Engineer: What surface of the target does the binder cover?

Analyst: The target is YebE from Vibrio vulnificus, and the nanobody covers several of its helices, the loops near its N-terminus, and its C-terminal tail. The structures and binding effects are all model predictions, so experiments might show something different.

Engineer: The target sequence is MAYKVYNDWQGTQPNTGVTEAYNPQDNHHSVLIIKAMIAMAKADGHIDQQEMAQIEQALSEMNADEQVRQLVQQELQKPLDPTDIAKLATSPQQASEIYLASLIIADEQSFMEKAYLQELAKQLQLAPEVIEQLEQQLR

The starting nanobody is QVQLVESGGGLVQAGDSLRLSCAASGRTFLLIGMGWFRQAPGKERERVASIRVRSGSTDYADSVKGRFTISRDNAKRTLYLQMNTLKPEDTAVYYCAARSIYLYEYWGQGTQVTVSS

The two are predicted to dock like this:
Amino acid sequence: MAYKVYNDWQGTQPNTGVTEAYNPQDNHHSVLIIKAMIAMAKADGHIDQQEMAQIEQALSEMNADEQVRQLVQQELQKPLDPTDIAKLATSPQQASEIYLASLIIADEQSFMEKAYLQELAKQLQLAPEVIEQLEQQLR
Amino acid sequence: QVQLVESGGGLVQAGDSLRLSCAASGRTFLLIGMGWFRQAPGKERERVASIRVRSGSTDYADSVKGRFTISRDNAKRTLYLQMNTLKPEDTAVYYCAARSIYLYEYWGQGTQVTVSS
Repeated sequence: MAYKVYNDWQGTQPNTGVTEAYNPQDNHHSVLIIKAMIAMAKADGHIDQQEMAQIEQALSEMNADEQVRQLVQQELQKPLDPTDIAKLATSPQQASEIYLASLIIADEQSFMEKAYLQELAKQLQLAPEVIEQLEQQLR
Repeated sequence: QVQLVESGGGLVQAGDSLRLSCAASGRTFLLIGMGWFRQAPGKERERVASIRVRSGSTDYADSVKGRFTISRDNAKRTLYLQMNTLKPEDTAVYYCAARSIYLYEYWGQGTQVTVSS
């Protein structure tokens, strides 16, 4: 299934990973996730204190160097464009991850945030039932 | 990438309370859900409680509803399980678990909770 749903805990034995197909140590993918978070944070015209704190927590946890922090500053200054964010996805799995990353930063969904998410989901080619299931993992 | 360390287990008497903690470290910004599971001797591991990281929405096994409360301190990246009115049937190894945006599930090593009659 191209858009696998993440509804159930697998509850397997300790030390048994379900899959290691994606390596989260890859800083490129972490930067992709941070870019999605920044774009979502910009959706209503400014980034609030809580959203900025979440972005800074992510940078700290990945041990971001100056180059990564400069990329983040560049992303903060860019005009919001859901098409540019959607192009970061090279697979249906990454499309789901970008959508979930966008939802992580959003504390409440203002009209502008909902409009951004709707356009992002369209550009990511996510089916409505996949969107509903992804949102349920966070609600 | 994410490490989970449980603490707070021990031996208590029926009717007592106990609070378990789970400290998360590493790239915790990727986490979308956390939970507590338990495994009693000779039984399969079961879900006790779970919490969604963004919404704070919680879910509980029927056997612990009204007695256990899951919570999370986002600033400290710590998950808690408050266990009130403990029964001998609650005796188990309790595991902290977390799920990331990448479908990875992370598990702690477990902490023993023993409730004597």

Each chain is numbered sequentially, without an antibody scheme. The template is the best design so far. What does R99G do in CDR3?

Analyst: The binder's Arg99 hydrogen-bonds to the backbone of target Tyr6 and Asp8 and rests against Trp9. The replacement is predicted to impair binding. Glycine makes no steady contact, and the pose shifts, costing some CDR2 hydrogen bonds while adding CDR1 contacts. Arginine probably anchors this target loop.

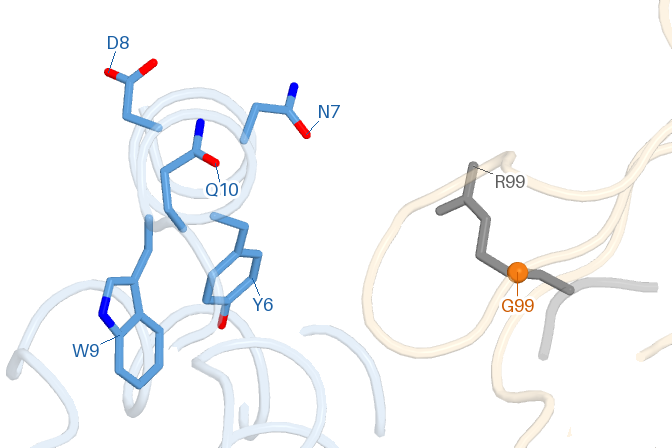
R99G beside target Tyr6, Asp8 and Trp9, with the old side chain gray, the new one orange and target residues blue. Throughout, dashed lines are the polar contacts of just the one model drawn; the text counts only contacts that most of the models share.

Engineer: What about F29N in CDR1?

Analyst: The binder's Phe29 lies against target Ala58 and Glu61, and its backbone hydrogen-bonds to Glu61. Predicted affinity is far lower, and the model cannot place the mutant reliably. A small polar amide is probably a poor substitute for a ring covering this helical surface.

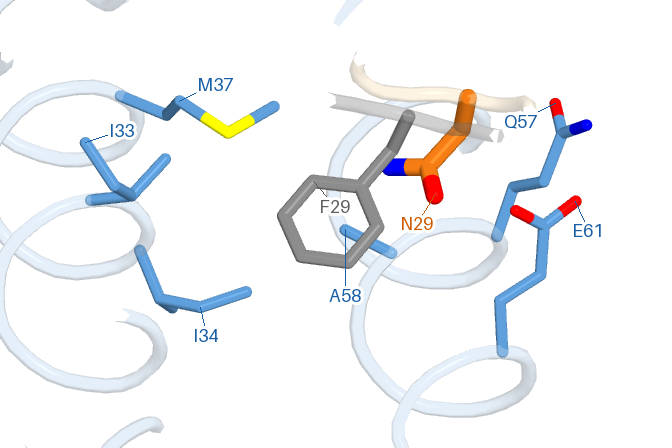
F29N near target Ile34, Ala58 and Glu61.

Engineer: And L103W in CDR3?

Analyst: The binder's Leu103 touches target Tyr6. This mutant ranks about level with the template, which stays. Tryptophan hydrogen-bonds to target Tyr3 and contacts Val5, Tyr6, Leu100 and Gln137, while binder Ile32 loses Gln137. There seems to be room for a large ring, but added contacts need not bring a net gain.

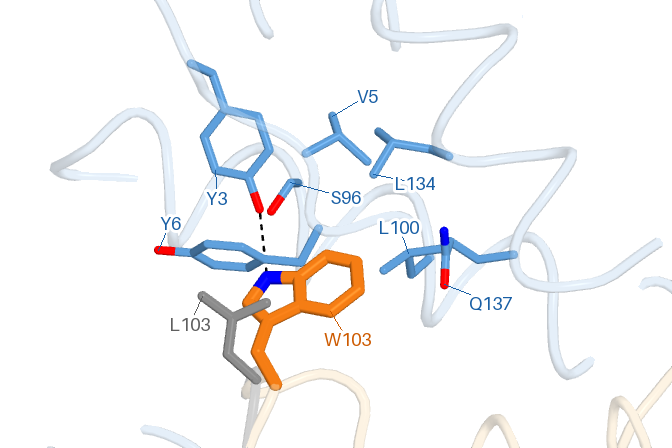
L103W among target Tyr3, Val5, Tyr6, Leu100 and Gln137.

Engineer: How does S57R fare in CDR2?

Analyst: The binder's Ser57 hydrogen-bonds to the backbone of Arg139, the target's terminal residue. The replacement is predicted to be harmless, with no advantage that would carry it forward. Arginine only grazes target Gln136 and Arg139, suggesting that the serine's bond contributes little.

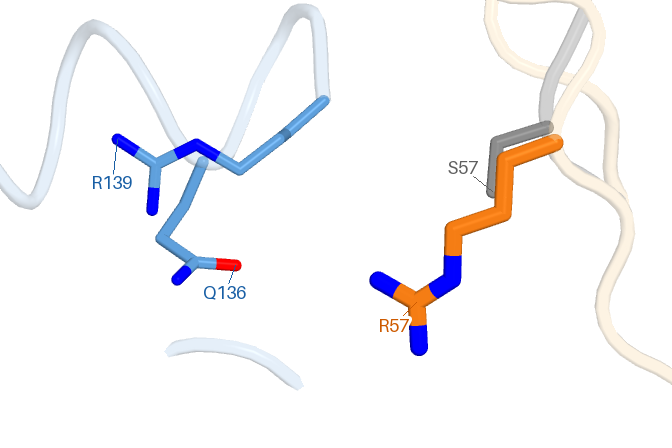
S57R near target Gln136 and Arg139.

Engineer: What if that position takes S57G?

Analyst: This removes the same serine's side chain from beside target Arg139. Predicted affinity is essentially unchanged, and serine stays. Glycine has no lasting target contact. With both a long side chain and none tolerated, the position looks peripheral.

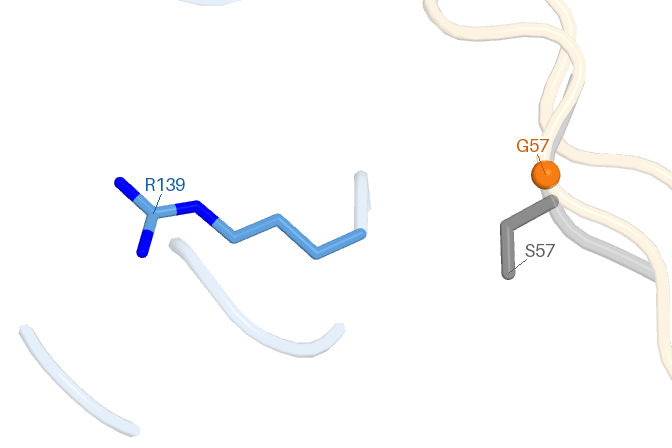
S57G beside target Arg139.

Engineer: What happens with R54K, also in CDR2?

Analyst: The binder's Arg54 hydrogen-bonds to the backbone of target Leu103 and Ala106, touches Ile104, Ala106 and Leu138, and sits near the like-charged Arg139. The replacement is predicted to improve binding and enters the template. Lysine keeps those backbone bonds and the Ile104 contact, without the close approach to Arg139. Its compact tip may suit the carbonyls at this helix end while easing repulsion. Binder Leu30, Ile101 and Leu103 also gain contacts, though Tyr104 loses one.

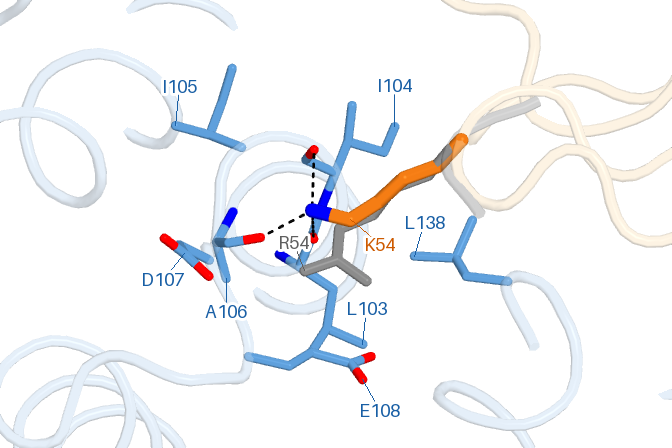
R54K beside target Leu103, Ile104, Ala106 and Leu138.

Engineer: On that template, what does R99T do?

Analyst: The binder's Arg99 now hydrogen-bonds to target Gln137, besides its contacts with Tyr6, Asp8 and Trp9. The mutant ranks lower, so arginine stays. Threonine touches and hydrogen-bonds to Trp9, but the other bonds disappear. As with glycine, the likely problem is reach: a short residue cannot span these partners.

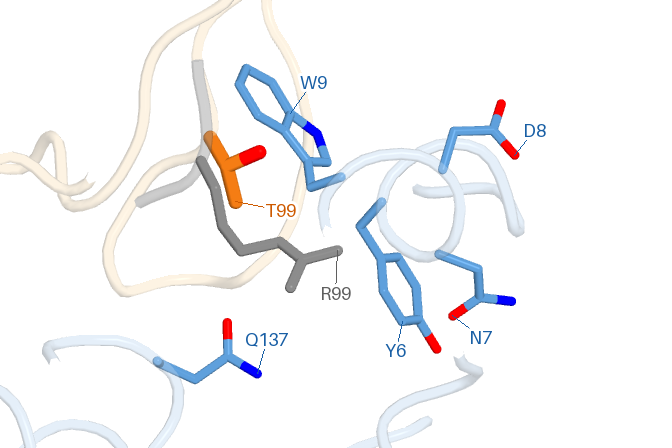
R99T among target Tyr6, Asp8, Trp9 and Gln137.

Engineer: And F29N with Lys54 in place?

Analyst: The binder's Phe29 still sits against target Ala58 and Glu61. The replacement is again predicted to be very harmful, and no dependable pose emerges. Seeing this in both backgrounds supports the inference that the ring helps seat CDR1.

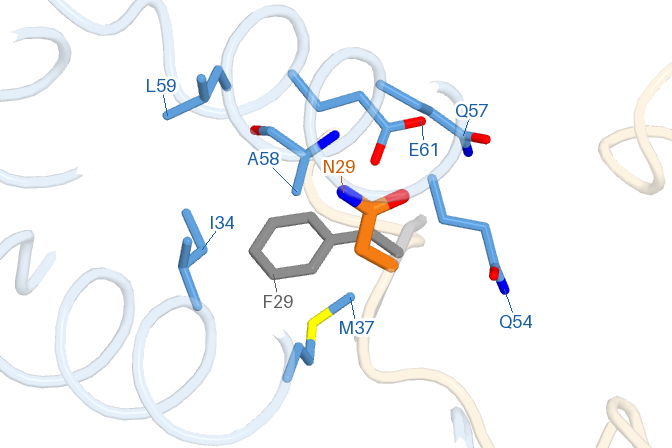
F29N laid onto the template's pose, near target Ile34, Met37, Ala58 and Glu61.

Engineer: What does Y102W do in CDR3?

Analyst: The binder's Tyr102 contacts target His29, Ile33 and Glu97. Predicted affinity is lower with tryptophan. It touches and hydrogen-bonds to Glu97 but leaves His29 and Ile33. Binder Ile32, Arg52 and Ile101 lose hydrophobic contacts too, so the larger ring may disturb how the loops settle.

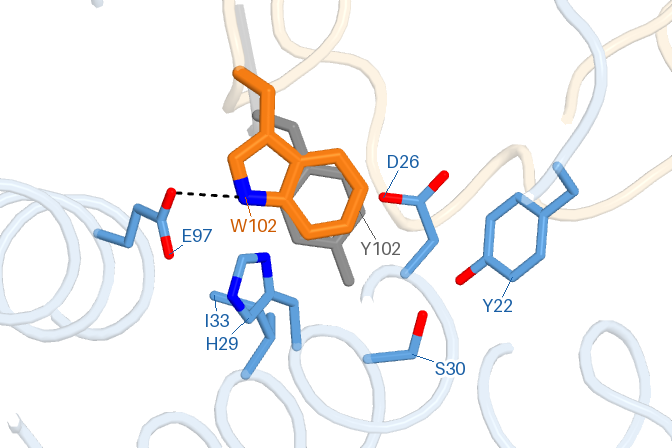
Y102W near target His29, Ile33 and Glu97.

Engineer: What about E105L in the same loop?

Analyst: The binder's Glu105 rests against target Trp9. The ranking hardly moves, and the template stays. Leucine keeps that contact, while binder Arg47 and Ser50 gain contact with Trp9 and Ala97 loses it. The negative charge appears dispensable, perhaps because either side chain can lie against the ring.

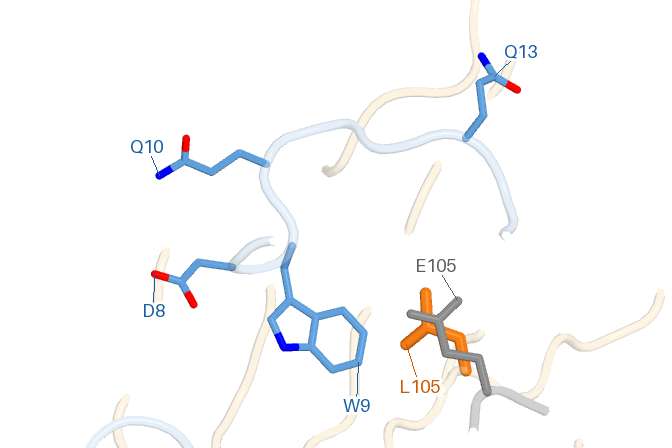
E105L beside target Asp8, Trp9 and Gln10.

Engineer: How does Y102S compare?

Analyst: It replaces the binder tyrosine that meets target His29, Ile33 and Glu97. This is predicted to be helpful, and Ser102 joins Lys54 in the template. Serine touches and hydrogen-bonds to Glu97. Tryptophan makes that bond too, so the bond alone cannot explain the gain. Serine probably serves the carboxylate without crowding its surroundings.

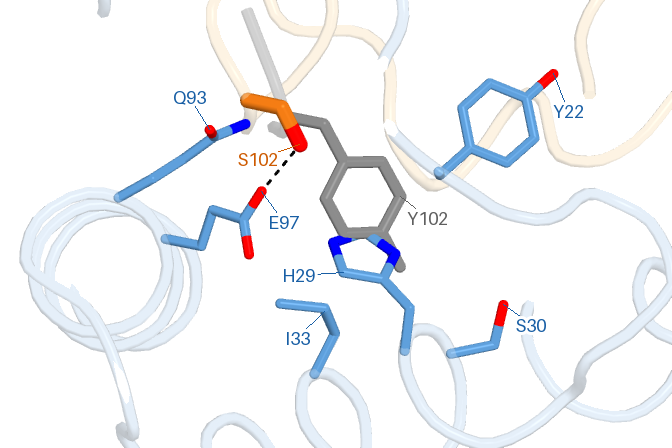
Y102S near target His29, Ile33 and Glu97.

Engineer: What does R52K+V53L do in CDR2?

Analyst: The binder's Arg52 hydrogen-bonds to the backbone of target Gln136 and Arg139 and touches Gln137 and Arg139. Val53 has no steady target contact. The mutant ranks higher and becomes the template. Lys52 keeps the backbone bonds and lies against Gln137 and Leu138, while Leu53 makes no steady contact. Binder Lys54 loses its bond to target Leu103, and Ile101 loses target Ile104. Lysine may fit the tail better, or leucine may shape the loop, but neither can be credited separately.

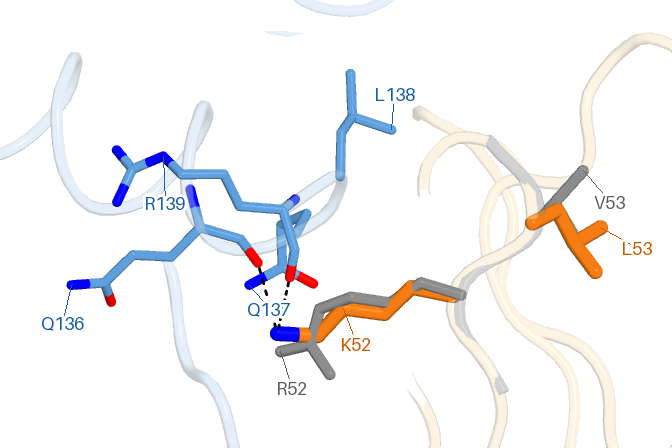
R52K+V53L by target Gln136, Gln137, Leu138 and Arg139.

Engineer: And I32W in CDR1?

Analyst: The binder's Ile32 sits against target Ile104, Gln137 and Leu138. The replacement is predicted to impair binding severely. Tryptophan keeps Gln137 and Leu138 but loses Ile104. Binder Arg99 also loses its bonds to target Gln137 and the Asn7 backbone, and binder Leu103 leaves Gln137. The ring is probably too bulky for this spot and disturbs CDR3.

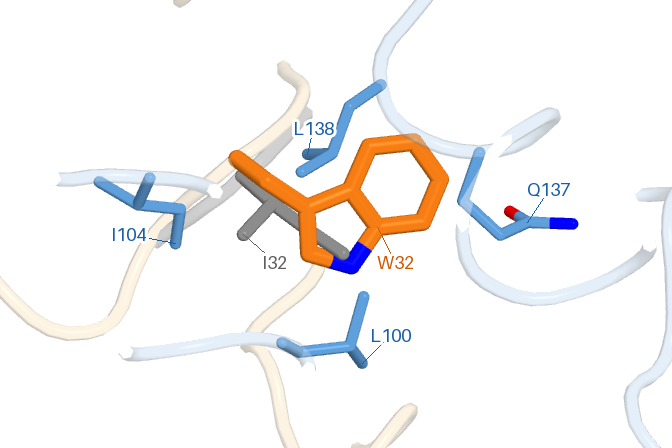
I32W among target Leu100, Ile104, Gln137 and Leu138.

Engineer: What about M34G+Y104E?

Analyst: In the binder, Met34 of CDR1 only brushes target Trp9, while Tyr104 of CDR3 lies on Thr19, Glu20 and Ala21. Together the replacements leave predicted affinity about the same, and neither is kept. Gly34 remains marginal to Trp9, Glu104 has no steady contact, and binder Phe29 gains target Ile33. Both positions may be tolerant, although opposing effects could cancel.

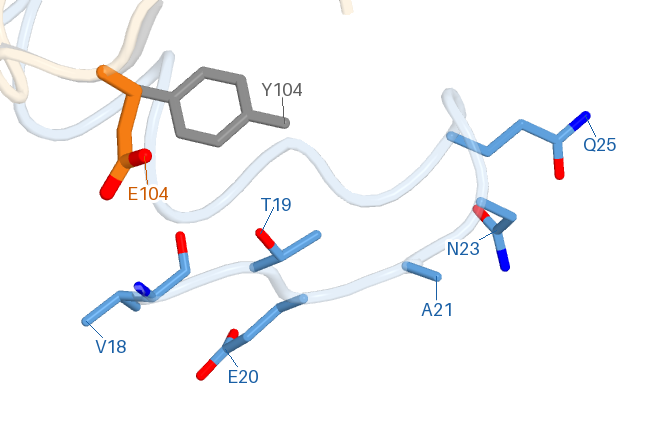
The Y104E replacement near target Thr19, Glu20 and Ala21.

Engineer: How does R27K fare in CDR1?

Analyst: The binder's Arg27 hydrogen-bonds to target Asn27, Ser30 and the Asp26 backbone, and touches Met62. The mutant ranks alongside the template without displacing it. Lysine retains Ser30 and Met62, and binder Lys52 gains contact with target Arg139. Arginine's wider hydrogen-bond network seems unnecessary here.

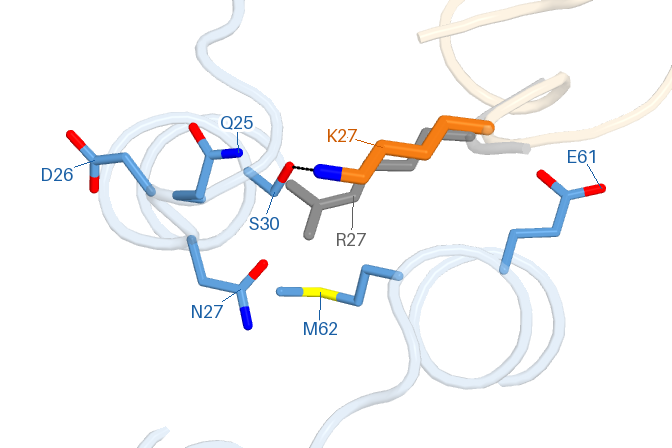
R27K among target Asp26, Asn27, Ser30 and Met62.

Engineer: What does Y104S do on its own?

Analyst: It removes the binder ring lying on target Thr19, Glu20 and Ala21. The replacement is predicted to be neutral, so tyrosine stays. Serine makes no lasting contact, while binder Phe29 picks up target Ile33 and the Ser102 backbone bonds to target Gln93. Together with the glutamate mutant, this suggests that covering that loop adds little.

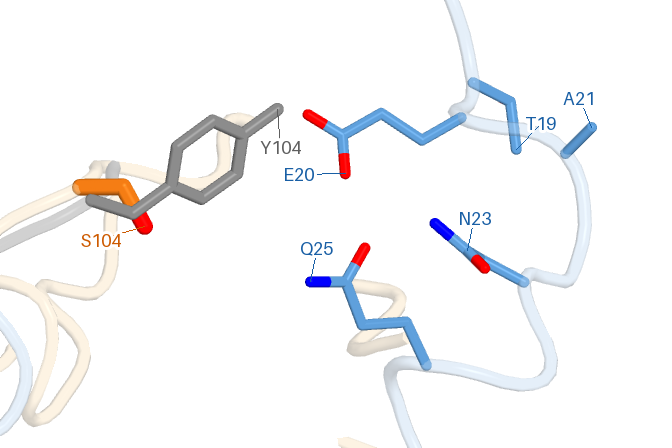
Y104S near target Thr19, Glu20 and Ala21.

Engineer: And M34R?

Analyst: The binder's Met34 has only its glancing contact with target Trp9. Predicted affinity is much the same, and methionine stays. Arginine likewise just skims Trp9, while binder Phe29 gains target Ile33 and Lys52 gains target Arg139. The position probably lies too far from the target to matter much.

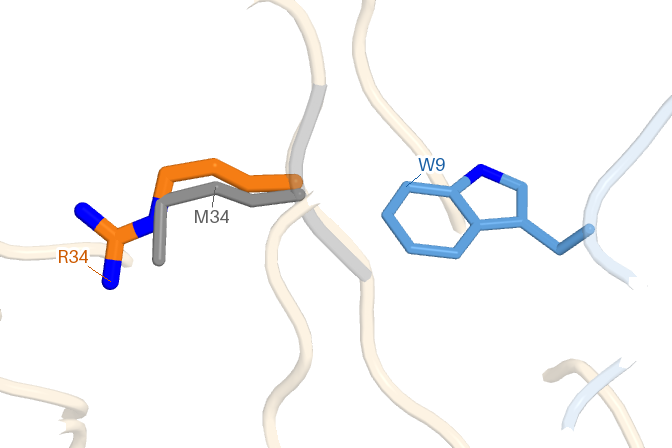
M34R near target Trp9.

Engineer: Which design ranks highest overall?

Analyst: The template carrying R52K+V53L+R54K+Y102S. Its predicted affinity is far higher than that of the starting nanobody, and its interface is modelled with confidence. Its sequence is QVQLVESGGGLVQAGDSLRLSCAASGRTFLLIGMGWFRQAPGKERERVASIKLKSGSTDYADSVKGRFTISRDNAKRTLYLQMNTLKPEDTAVYYCAARSISLYEYWGQGTQVTVSS

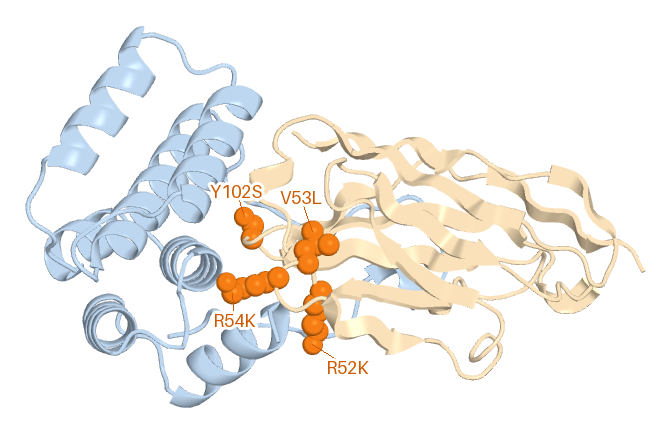
The whole final complex, with the target pale blue, the binder pale orange and side chains that differ from the start as orange spheres.

Engineer: So what does this target want from a binder?

Analyst: In CDR1, the predictions favor keeping Phe29 against target Ile34, Ala58 and Glu61, and a modest hydrophobic residue, Ile32, against target Ile104 and Leu138. In CDR3, they favor the long Arg99, which links the target's Trp9 loop to Gln137, and a small hydrogen-bond donor, Ser102, facing target Glu97. In CDR2, they favor Lys54 at the target backbone around Ile104 and Ala106, and Lys52 at the target's tail, the latter supported only together with Leu53.

Binder positions 27, 34, 57, 103, 104 and 105 tolerate the replacements tried without a predicted gain. The predictions argue against shortening Arg99 or putting tryptophan at 102, and most strongly against asparagine at 29 or tryptophan at 32.